Scientist: The target is an HTH deoR-type domain-containing protein from Viridibacillus: MSKVKHVRIQMIEELLKTNKKVFVKELSEYLRVSPETIRRDLDELAQMKLVNRFHGGATMYKKVEKEPVFEQKLQSNSIAKKRIAKEAATRIENGDIIAVDVGSTTVHLASYISGKDITIVTNSIVAADAFSQALERQQFTGKIILLGGYTNPTQRSVHGALTLNLIDNFQFNKSFISCGGLLEQGIYDFDLDETLVSSKMIRNAQQAILLVDGSKVNISSLVKFGDVIDIHEIISDVVYPSKWNRYKYIWTKVQV

The starting nanobody is: DVQLVESGGGLVQAGGSLRLSCAASGFTFSSYNMYWGRQAPGKGREWVSGINGRGDDAAYASSVKGRFTISRDNAKNTLYLQMNNLKPEDTALYYCAKKKGARDSSSSFDDRFYWGQGTQVTVSS

Colleague: Every structure and effect on binding here comes from computation, not from experiment.

Scientist: Numbering sequentially along each chain, the binder's Gly53 sits in CDR2 and has no steady contact with the target. What does Gly53Ser do?

Colleague: It is predicted to stabilize the complex and becomes the incumbent, the design we build on. Ser53 only grazes the target's His232, and some CDR3 packing is lost, so contacts don't explain the gain. Serine may make the loop less floppy.

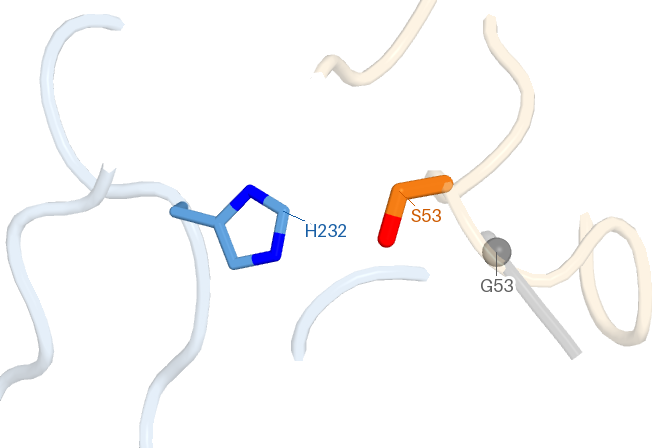
Gly53Ser is shown near His232, with the old residue gray, the new one orange and target residues blue. In every panel, a dashed line is a polar contact in that particular model; the discussion ignores those that don't recur across predictions.

Scientist: Ala58 in CDR2 hydrogen-bonds through its backbone to the target's Lys248. How does Ala58Lys fare?

Colleague: It is predicted to destabilize the complex greatly, so alanine stays. Lys58 merely brushes target Lys248 and Tyr249, the backbone bond disappears, and the binder's Asn52 loses its hold on Tyr249. Repulsion between the lysines may contribute.

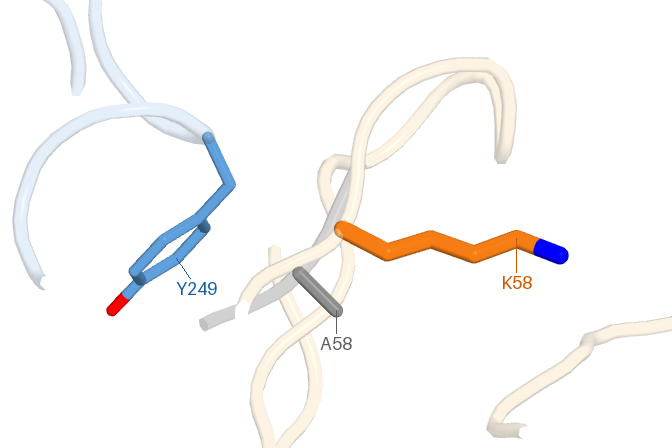
Ala58Lys is shown with the target's Tyr249.

Scientist: In CDR1, Asn33 hydrogen-bonds to the target's His232 backbone and rests against its Tyr249. What about Asn33Gln?

Colleague: A large destabilization is predicted, and Asn33 remains. This variant can't be placed reliably on the target. The extra methylene probably pushes the amide beyond its bonding position.

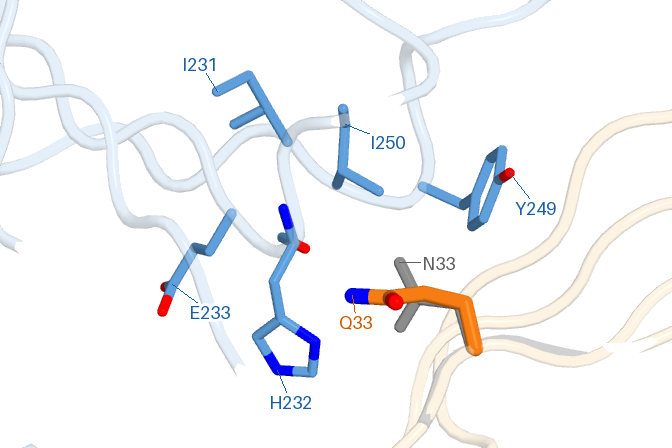
Asn33Gln is overlaid on the incumbent's pose, near target His232 and Tyr249.

Scientist: Gly50 in CDR2 lies just within reach of target Tyr249. What happens with Gly50Ile?

Colleague: The replacement is predicted to destabilize the complex severely and is dropped. No trustworthy binding arrangement emerges, perhaps because a branched side chain crowds the tyrosine.

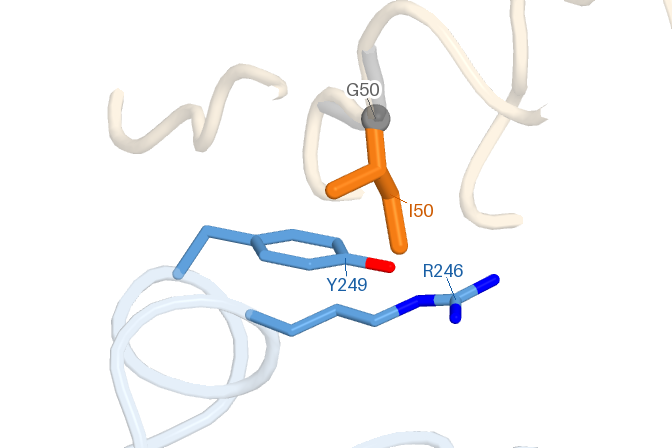
Gly50Ile is overlaid on the incumbent's pose, beside target Arg246 and Tyr249.

Scientist: Gly101 in CDR3 has no consistent partner on the target. And Gly101Asn?

Colleague: That is predicted to stabilize the complex, so it joins Ser53 in the incumbent. Asn101 only skims target Ala205 and Gln206, but the binder's Lys99 and Arg103 gain packing against target Ile229 and Arg203, respectively. The benefit may come from settling the loop.

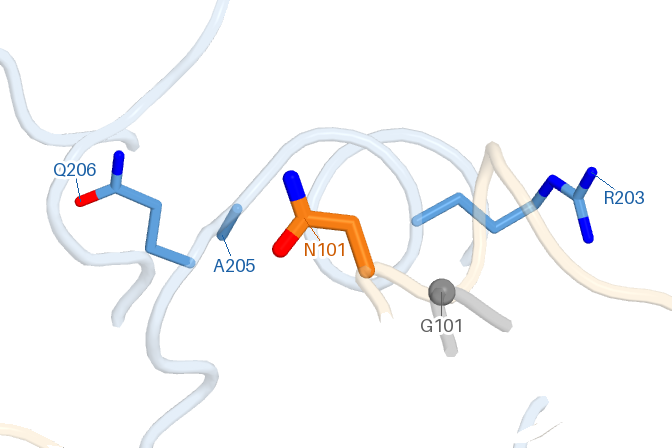
Gly101Asn is shown with target Arg203, Ala205 and Gln206.

Scientist: Its neighbour Ala102 sits against target Arg203 and Asp230. Does Ala102Val change anything?

Colleague: Predicted stability is about the same, and alanine stays. Valine meets the same residues, so its extra carbons apparently add little.

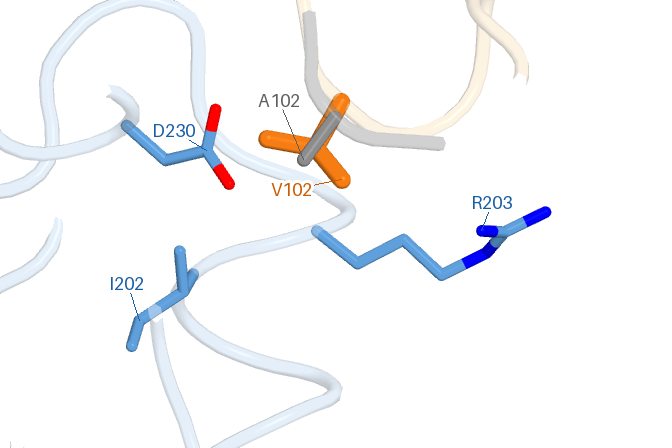
Ala102Val is shown with target Ile202, Arg203 and Asp230.

Scientist: Ser31 in CDR1 makes a backbone hydrogen bond to target Gln207. What does Ser31Arg bring?

Colleague: Essentially no change in predicted stability, so it isn't adopted. Arginine keeps that bond and adds a salt bridge to target Glu93. The cost of desolvating and ordering a long side chain may cancel the benefit.

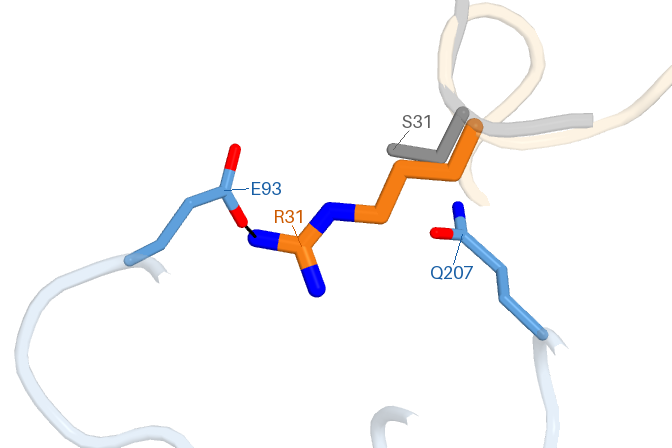
Ser31Arg is shown with target Glu93 and Gln207.

Scientist: Asn52 in CDR2 leans on target Tyr249 and hydrogen-bonds to its backbone. How about Asn52Val?

Colleague: It is predicted to destabilize the complex sharply and is discarded. The variant's placement is uncertain, but valine's side chain cannot form that hydrogen bond, which is a plausible cause.

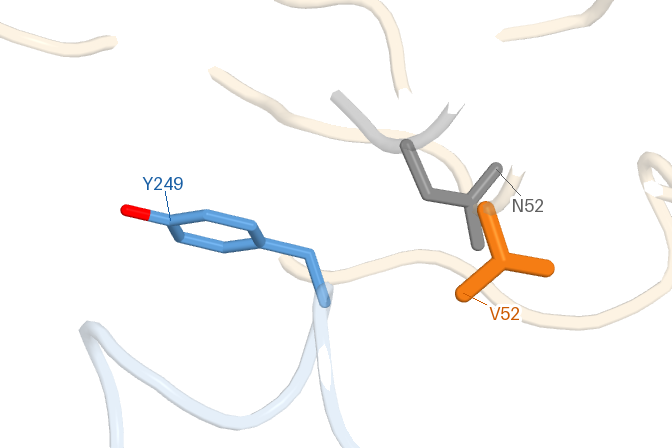
Asn52Val is shown beside target Tyr249.

Scientist: Back at the binder's Gly50, with its faint contact to target Tyr249, what does Gly50Glu do?

Colleague: The prediction is a strong destabilization, so glycine stays. Again there is no dependable pose. With both a hydrophobic and a charged replacement faring badly, lack of room seems likely.

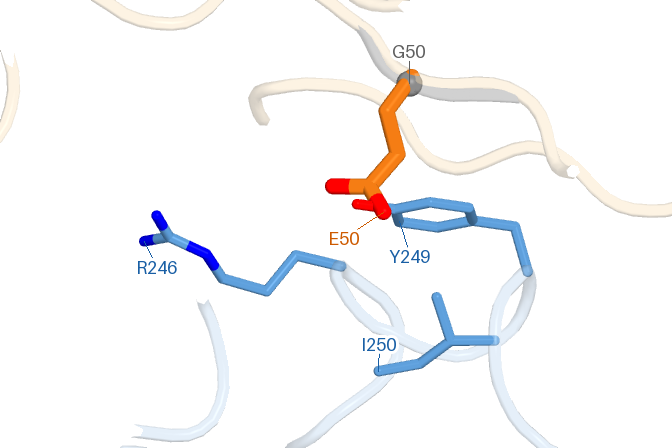
Gly50Glu is overlaid on the incumbent's pose, near target Arg246, Tyr249 and Ile250.

Scientist: Asp57 in CDR2 lies against target Lys248 and Tyr249, forming a salt bridge with the lysine. What follows from Asp57Asn?

Colleague: This variant is predicted to stabilize the complex and becomes the incumbent. Asn57 stays against Tyr249 and trades the salt bridge for hydrogen bonds to the target backbone at Lys248 and Trp251. Framework residues Tyr60 and Lys65 gain hydrogen bonds to target Asn245, although the binder's Asn52, Ala58 and Ala59 each lose a contact. Unlike a carboxylate, an amide can both donate and accept hydrogen bonds, which probably suits this stretch of backbone.

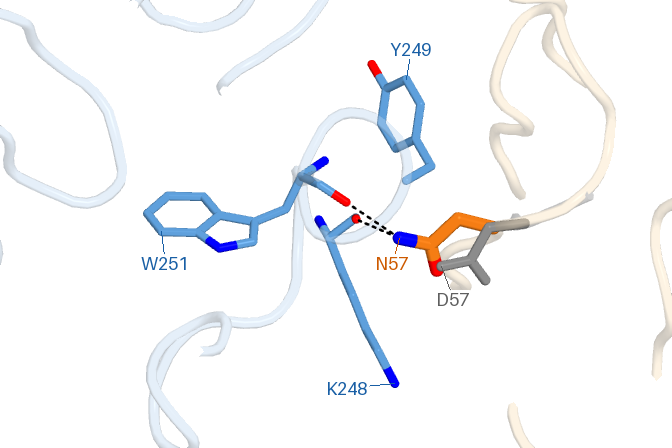
Asp57Asn is shown with target Lys248, Tyr249 and Trp251.

Scientist: The binder's Ala102 still rests on target Arg203 and Asp230. What about Ala102His?

Colleague: Histidine is predicted to destabilize the complex and isn't kept. It retains both contacts, reaches target Ile202 and hydrogen-bonds to Asp230, so the contacts don't account for the loss.

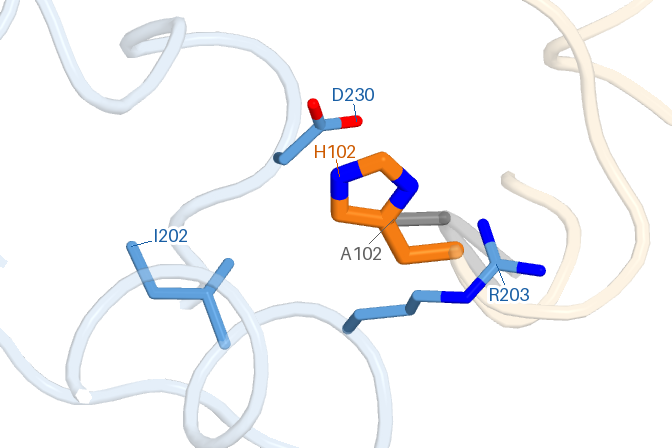
Ala102His is shown with target Ile202, Arg203 and Asp230.

Scientist: Asn101 in CDR3 lightly touches target Ala205 and Gln206. How does Asn101His compare?

Colleague: The complex is predicted to be about as stable as before, and the incumbent stands. Histidine sits more fully against Gln206, apparently to little effect.

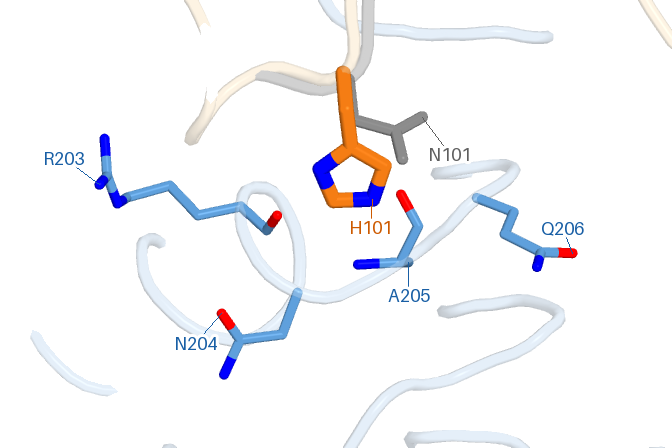
Asn101His is shown with the target stretch from Arg203 to Gln206.

Scientist: And Asn101Phe, starting from those same light contacts?

Colleague: That is also predicted to be neutral, so asparagine stays. The ring lies against target Gln171, Ala205 and Gln206, and the binder's Arg103 gains a hydrogen bond to target Arg203, backbone to backbone. Since three different side chains perform alike, replacing glycine may be what matters.

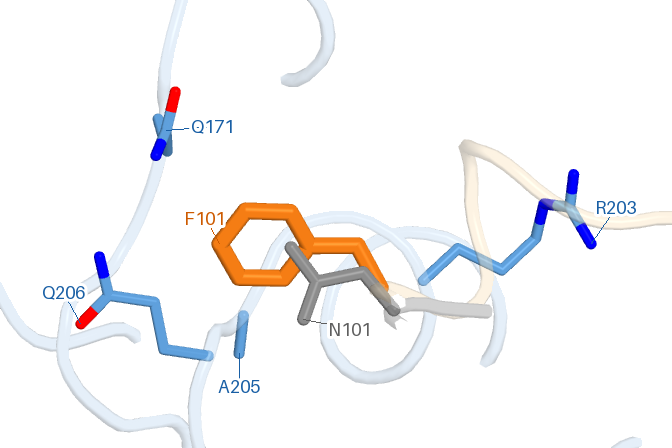
Asn101Phe is shown with target Gln171, Arg203, Ala205 and Gln206.

Scientist: Ile51 in CDR2 makes glancing contact with target Tyr249. What does Ile51Tyr do?

Colleague: It is predicted to destabilize the complex and is set aside. The contact remains marginal, while the binder's Ser53 and Arg54 gain hydrogen bonds to target His232 and Thr252, respectively. Those gains don't explain the result; tyrosine may disturb the nanobody's own packing.

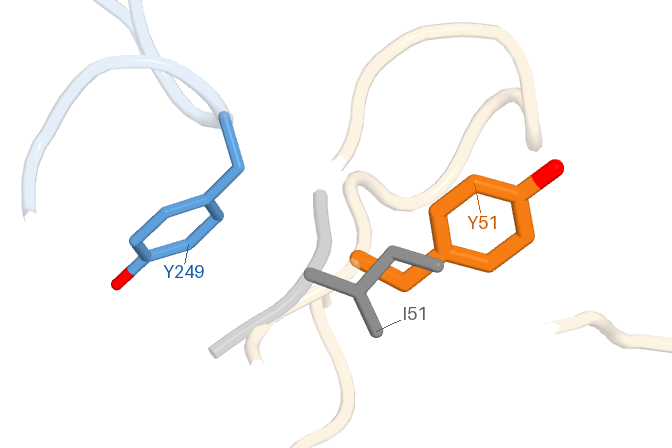
Ile51Tyr is shown near target Tyr249.

Scientist: Ala59 in CDR2 nestles against target Tyr249. How does Ala59Leu turn out?

Colleague: A large destabilization is predicted, so alanine remains. Leucine contacts target Arg246 as well as Tyr249, but framework Trp47 loses its packing against Arg246. Hydrogen bonds from binder Asn57 to target Trp251 and from binder Tyr60 to target Asn245 also vanish. The added bulk may wedge the surfaces apart.

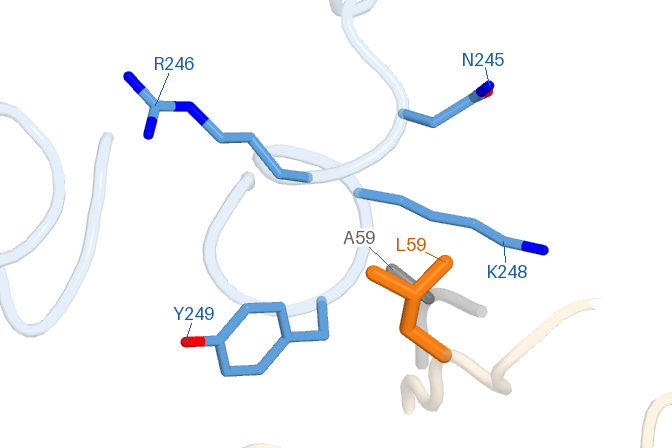
Ala59Leu is shown with target Asn245, Arg246, Lys248 and Tyr249.

Scientist: What about Ala59Glu, at that same contact with Tyr249?

Colleague: It too is predicted to destabilize the complex greatly and is rejected. Glutamate still meets Tyr249, but the binder's Asn57 loses its bond to target Trp251, and framework Tyr60 and Lys65 both let go of target Asn245. As with leucine, size is the likely problem.

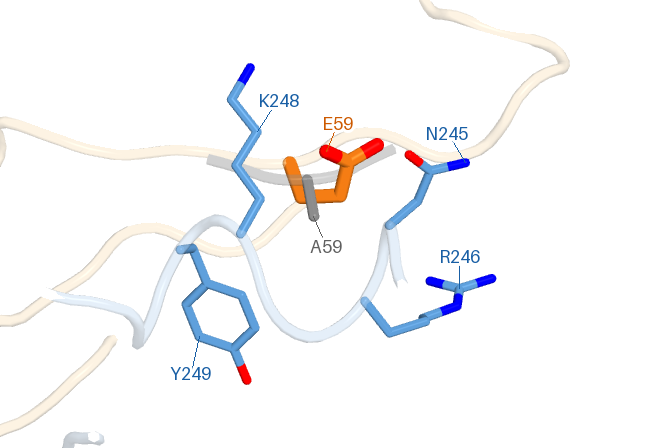
Ala59Glu is shown with target Asn245, Arg246, Lys248 and Tyr249.

Scientist: Arg54 in CDR2 sits near another positive charge, the target's Arg91. What is the effect of Arg54Gly?

Colleague: It is predicted to destabilize the complex, so arginine stays. Gly54 has no lasting target contact, and binder Tyr60 loses its bond to target Asn245, though some packing appears elsewhere. Added loop flexibility may outweigh any relief from repulsion.

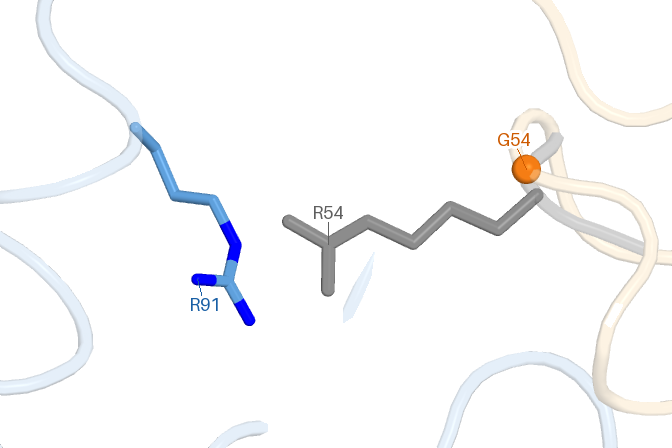
Arg54Gly is shown with target Arg91.

Scientist: Which design comes out best overall?

Colleague: Gly53Ser/Asp57Asn/Gly101Asn, which is predicted to form a far more stable complex than the starting nanobody, with a confidently modelled interface. Its sequence is: DVQLVESGGGLVQAGGSLRLSCAASGFTFSSYNMYWGRQAPGKGREWVSGINSRGDNAAYASSVKGRFTISRDNAKNTLYLQMNNLKPEDTALYYCAKKKNARDSSSSFDDRFYWGQGTQVTVSS

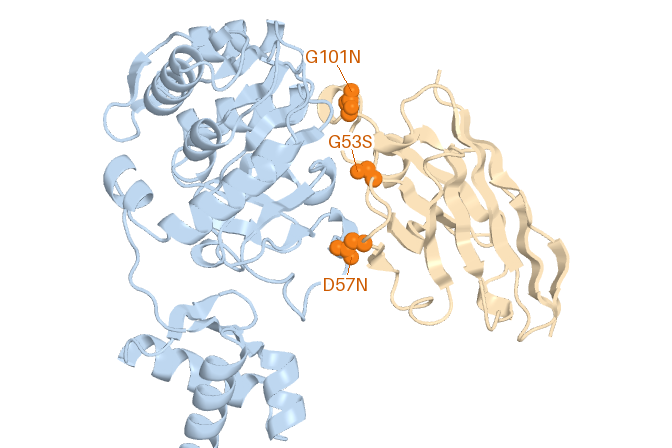
The whole final complex is shown with the target pale blue, the binder pale orange and the Gly53Ser/Asp57Asn/Gly101Asn side chains as orange spheres.

Scientist: So what does this target want from a binder?

Colleague: The predictions favor a close fit around its Tyr249, supplied by the binder's Asn33, Tyr35, Asn57 and Ala59. They prefer short amides at binder positions 33, 52 and 57, where the target's backbone offers hydrogen bonds, and very small residues at 50 and 59. Framework Trp47 supports this patch at target Arg246, as do Tyr60 and Lys65 at target Asn245.

In CDR3, the modelled interface pairs positive Lys99 and Arg112 with target Asp230, and Arg112 also with Asp227, while binder Phe113 rests on target Ile229 and binder Arg103 engages target Gln171 and Arg203. No replacement tests those positions. Elsewhere in the binder, the predictions favor serine over glycine at 53, arginine over glycine at 54, asparagine, histidine or phenylalanine at 101, and alanine or valine at 102. They argue against added bulk at 50, 51 and 59, lysine at 58 and histidine at 102, and against assuming that an extra contact or salt bridge makes a better design.